Student: The target is an orphan protein from Alteromonadales: MNIYKALVLILMLIPISSMGSEKQANTTDEQQDKYLEHRAAWEKMLKERYDKELKHKPPIPPWIKFPDYHPSEIFWRMGEGESYISDYVFTYFKYASKAEINAYKIKYPEPADWGGIYKRFEH

The starting binder is this nanobody: QVQLQESGGGLVQAGGSLRLSCTTSGFIFSSPILSWFRQAPGEEREFVGAIISSGGSTDYADSVKGRFTISRDNAKNTFYLQMNSLKTEDTAVYYCAKEILTIDTDPDTPYLYWGQGTQVTVSS

How does it sit?

Tutor: Every structure and outcome here comes from computation, not measurement. Numbering runs sequentially along each chain, without an antibody scheme. The nanobody lies across a mostly helical surface. Its CDR1 meets target W42, I85 and I117, its CDR2 meets target H38, and framework F37 and F47 rest against target Y35. In CDR3, L101 and I103 reach the patch around target F90, while K98 and E99 form salt bridges with target E82 and R39, respectively. This design is our first baseline.

Student: What does the binder mutation D108N do?

Tutor: Predicted binding is essentially unchanged, so the baseline stays. This CDR3 aspartate only grazes target L13 and L36, and asparagine still grazes L36. Its charge seems to matter little.

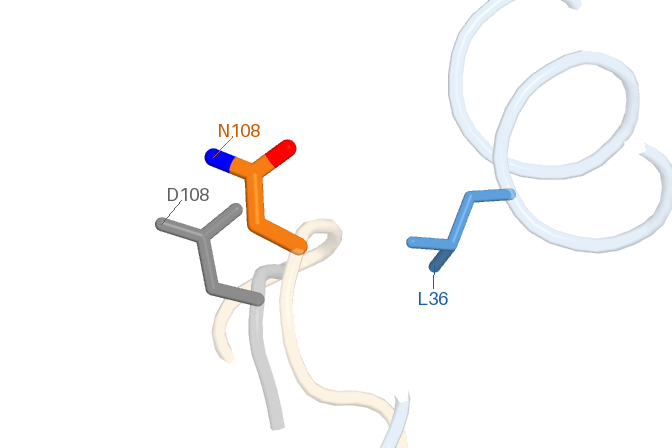
D108N near target L36, with the old side chain gray, the new one orange and target residues blue. These views use one predicted model apiece and draw its polar contacts as dashes; the text follows the consensus of the predictions, so the two can differ.

Student: And D108M+Y113R?

Tutor: That mutant ranks worse. Both CDR3 positions are peripheral, with binder Y113 just brushing target V8. The mutant cannot be placed reliably, so contacts do not explain the decline.

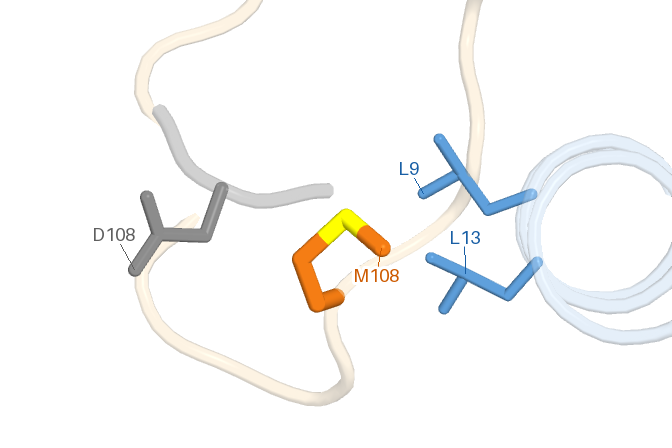
D108M laid onto the baseline pose, near target L9 and L13.

Student: What about I103V+Y113R?

Tutor: It ranks about level and is not kept. The smaller valine gives up packing against target F90 and F121 but retains the backbone hydrogen bond to F121. Binder R113 finds no lasting partner.

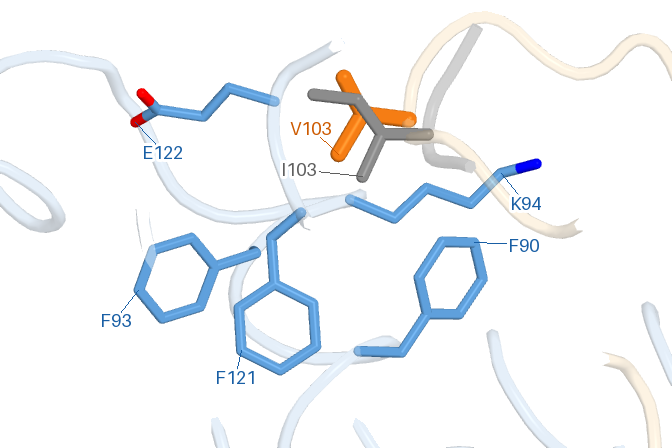
I103V among target F90, F93, K94, F121 and E122.

Student: How does I28E+D59G fare?

Tutor: It underperforms badly in silico, with no dependable pose. In the baseline, binder I28 skims target R77 and R120, while binder D59 packs against and hydrogen-bonds to target H38. Glycine cannot supply that side-chain bond, but either mutation could be responsible.

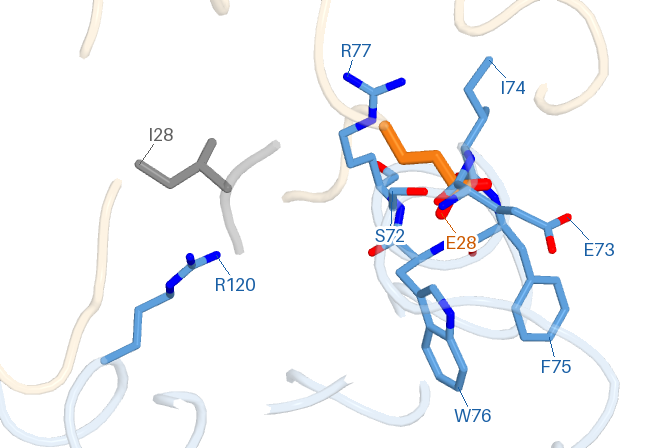
I28E laid onto the baseline pose, near target W76, R77 and R120.

Student: And P110L+Y113I?

Tutor: Predicted binding is greatly reduced. Binder P110 normally rests on target Y35 and L36, whereas binder Y113 hardly touches the target. Proline's rigid ring may shape CDR3, though with paired mutations and no trustworthy pose, that is a guess.

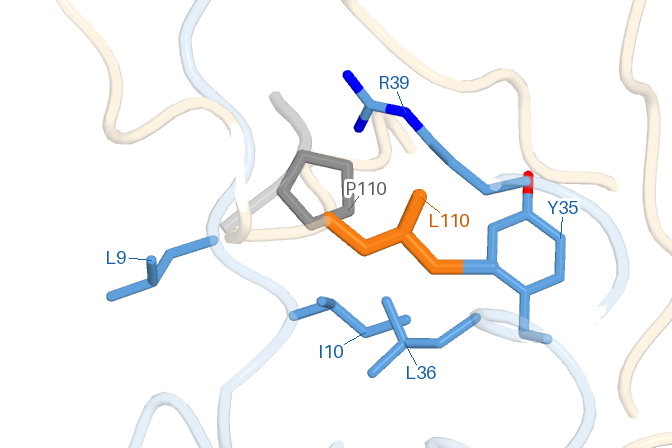
P110L with target Y35, L36 and R39.

Student: What happens with I103T?

Tutor: The ranking hardly moves, so we keep the starting design. Threonine, branched like isoleucine, preserves packing against target F90, F93, K94 and F121 and adds a hydrogen bond to the F121 backbone. The position apparently tolerates some polarity.

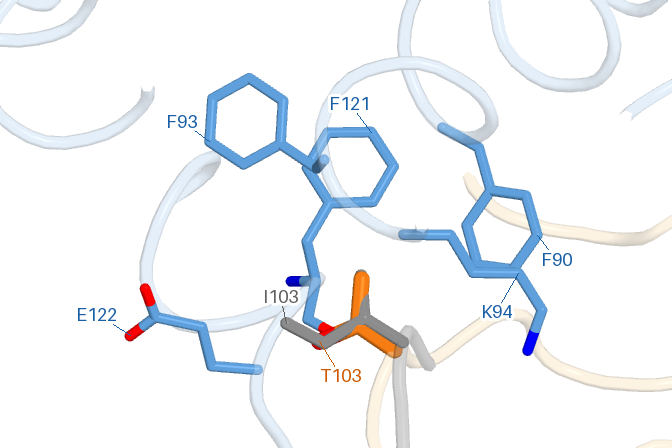
I103T among target F90, F93, K94, F121 and E122.

Student: What about I52T+T102S?

Tutor: This mutant ranks better and becomes the baseline. In CDR2, I52 merely packs against target H38, while threonine hydrogen-bonds to it and touches target W42. In CDR3, S102 trades packing against target H123 for a hydrogen bond to its backbone. The pose shifts, and binder L101 gains a backbone hydrogen bond to target R120 as binder I103 loses target F93 and F121. Well-placed hydroxyls may explain the gain, but this comparison cannot divide the credit.

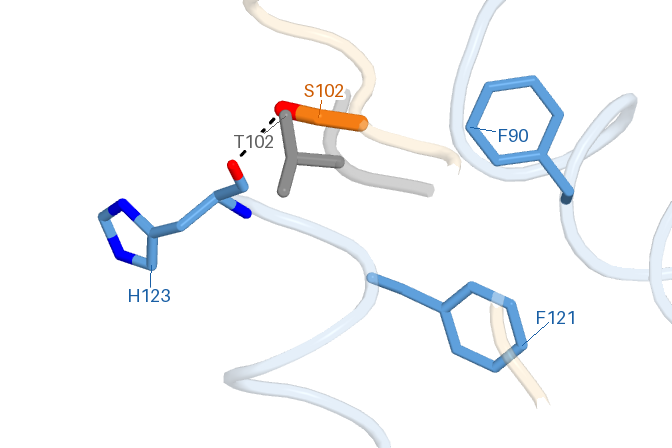
T102S with target F90, F121 and H123.

Student: What does I28F do on that baseline?

Tutor: It is expected to enhance affinity, and it is carried forward. In the current pose, I28 of CDR1 lies against target W76, R77 and W114. Phenylalanine keeps both tryptophans and reaches target I85, I117 and F121. The larger ring probably fills this hydrophobic patch better, even though binder R72 loses its salt bridge to target E82.

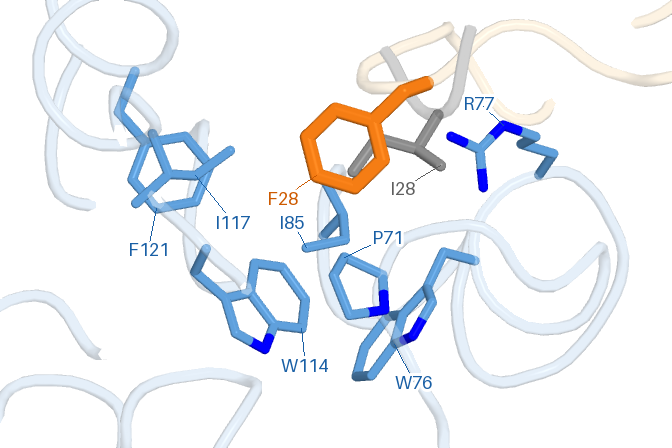
I28F among target W76, I85, W114, I117 and F121.

Student: And G55T+D108N?

Tutor: It outperforms the baseline in silico and replaces it. Binder G55 has no stable contact, but threonine gives CDR2 a side chain that meets target M45. Binder N108 grazes target L36 just as aspartate does. Since D108N was neutral earlier, G55T is the likelier contributor, although it is not tested alone.

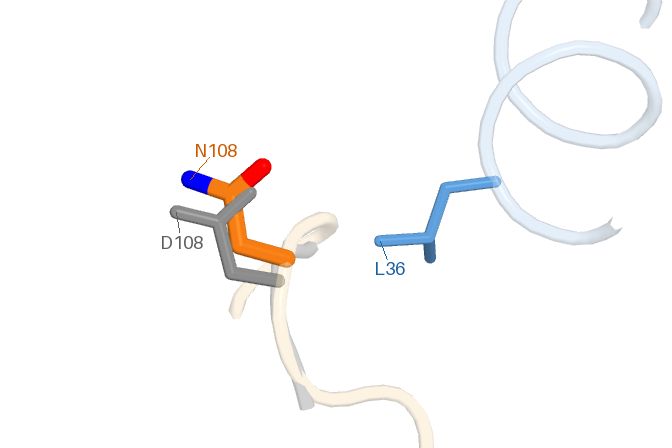
D108N near target L36, with the previous binder laid onto the new pose.

Student: What if T52I restores the isoleucine?

Tutor: Predicted binding is sharply reduced. Isoleucine still touches target H38 and W42, but its side chain cannot hydrogen-bond, and binder D59 loses its bond to H38 too. This isolates the value of threonine and suggests that the histidine needs polar partners.

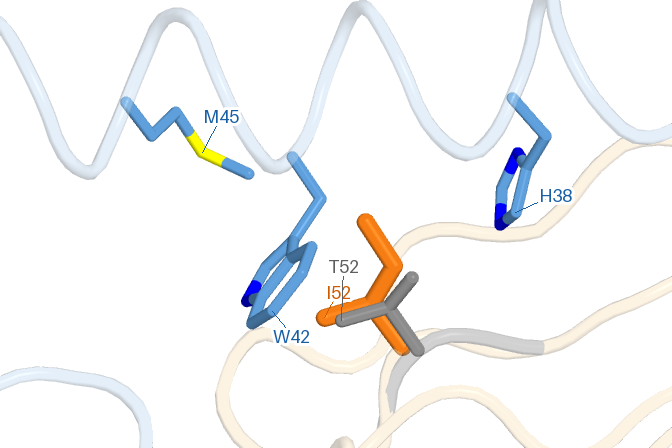
T52I with target H38, W42 and M45.

Student: And T52I+L112F?

Tutor: It ranks far worse. Binder position 52 again loses its hydrogen bond to target H38, while F112 in CDR3 leans on target Y35 as leucine does. The added ring does not rescue the reversion.

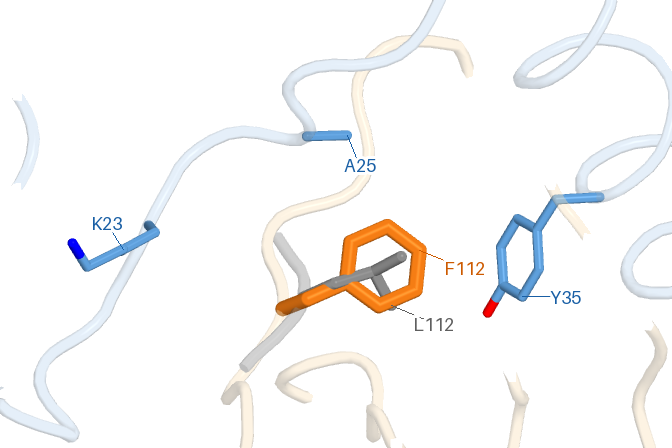
L112F with target K23, A25 and Y35.

Student: How does P110M do?

Tutor: It is expected to reduce affinity. Methionine keeps proline's contacts with target Y35 and L36 but loses R39. The pose moves, taking binder F28 off target W76 and I117. Proline may therefore help position the whole nanobody.

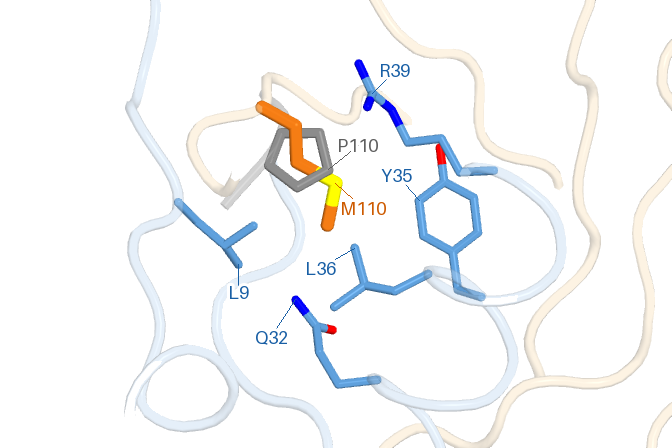
P110M with target Q32, Y35, L36 and R39.

Student: What about P32N+S35Y?

Tutor: That mutant underperforms by a wide margin in silico. In the baseline's CDR1, P32 sits against target W42 and S35 against target Y35. Losing proline could loosen the loop, or tyrosine could crowd the interface, but there is no reliable pose to check.

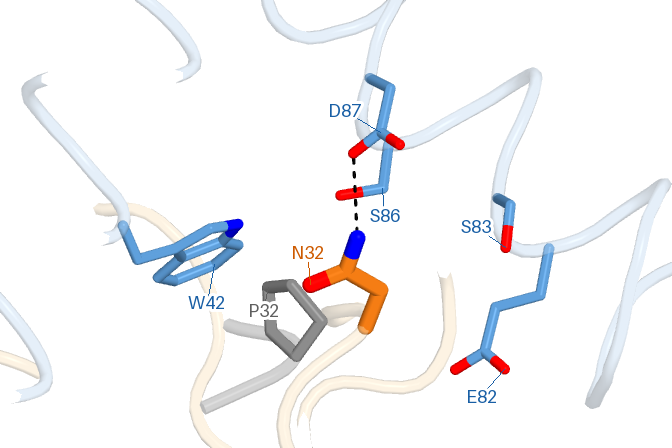
P32N with target W42, E82, S83, S86 and D87.

Student: And F28T+S30P?

Tutor: Predicted binding is reduced. Binder F28 now contacts target W76, R77 and I117, and threonine leaves only a backbone hydrogen bond to R77. Binder P30 touches target R77 but lacks serine's hydrogen bond to target E82. Although binder S53 picks up a bond to E82, either loss could matter.

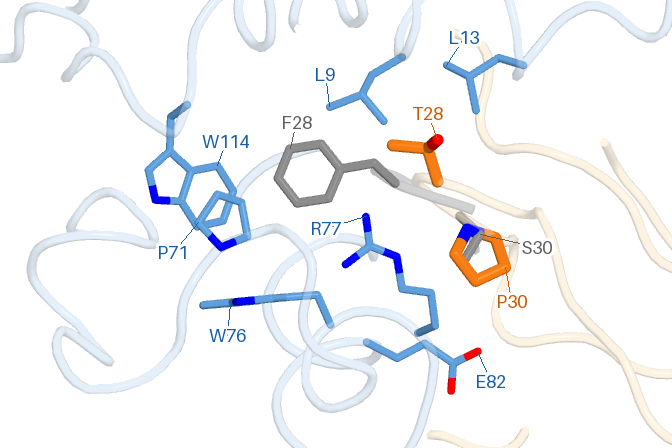
F28T+S30P with target W76, R77, E82 and W114.

Student: What does T52S+Y113G do?

Tutor: It ranks much worse. Serine has a hydroxyl, yet it hardly reaches target H38 and loses target W42, so threonine's methyl may both pack and orient the side chain. Glycine also removes the packing that binder Y113 now makes against target P15 and I16, so the cause remains ambiguous.

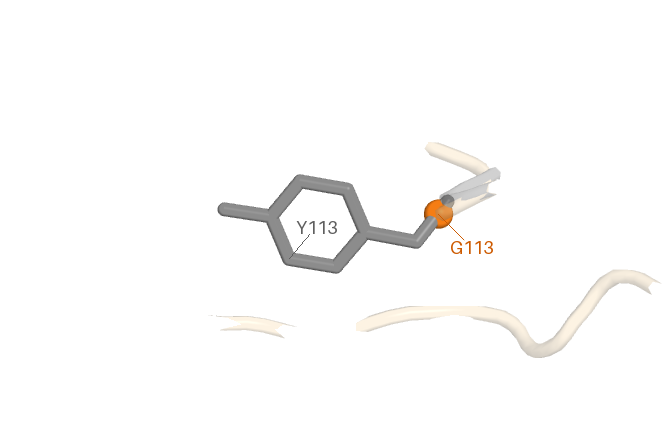
Y113G, with the previous binder laid onto the new pose and no target residue close enough to draw.

Student: And N108S+Y113M?

Tutor: Predicted binding is about the same, and the baseline stands. Binder S108 stays peripheral, near target Q32 and L36. Binder M113 gives up target P15 and I16 and only brushes E22, which suggests that the tyrosine's packing is dispensable.

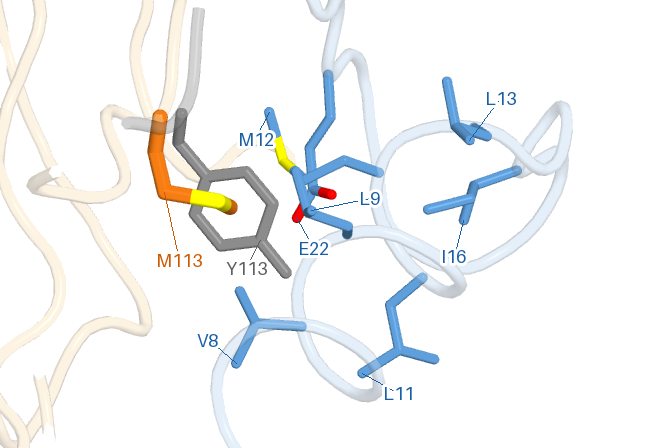
Y113M with target M12, I16 and E22.

Student: Which design is best overall?

Tutor: The one carrying I28F+I52T+G55T+T102S+D108N: QVQLQESGGGLVQAGGSLRLSCTTSGFFFSSPILSWFRQAPGEEREFVGAITSSTGSTDYADSVKGRFTISRDNAKNTFYLQMNSLKTEDTAVYYCAKEILSIDTDPNTPYLYWGQGTQVTVSS

It ranks far better than the start, and its interface is predicted with moderate confidence.

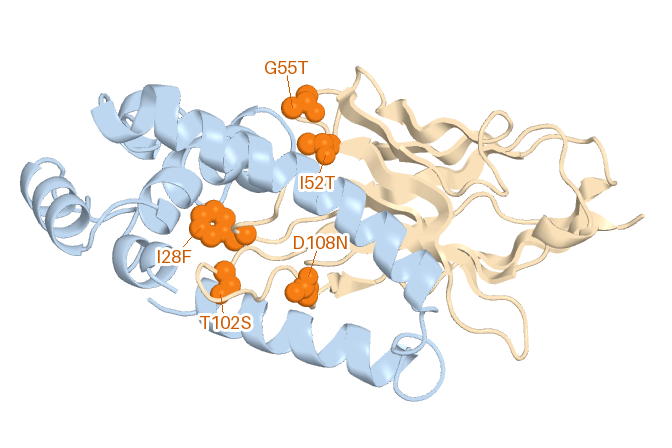
The final complex, with the target pale blue, the binder pale orange and side chains that differ from the start as orange spheres.

Student: So what does this target want from a binder?

Tutor: The predictions most clearly favor threonine at binder position 52, hydrogen-bonding to target H38 while touching W42, and phenylalanine at binder position 28, against the hydrophobic patch around target W76 and I117. They also favor keeping binder P110 against target Y35, L36 and R39. Binder T55 and S102 look useful, but their support comes only from paired mutations.

Around these, the modelled interface rests on hydrophobic binder residues F29, L101 and I103 near target F90, on salt bridges from binder K98 and E99, and on the bond from binder D59 to target H38. Binder position 103 accepts smaller branched residues, and 108 and 113 tolerate some variation.

The predictions argue against removing the polar partners of target H38 or replacing binder P110 with a flexible side chain. More tentatively, they disfavor shrinking binder F28 or disturbing the compact CDR1 residues S30, P32 and S35.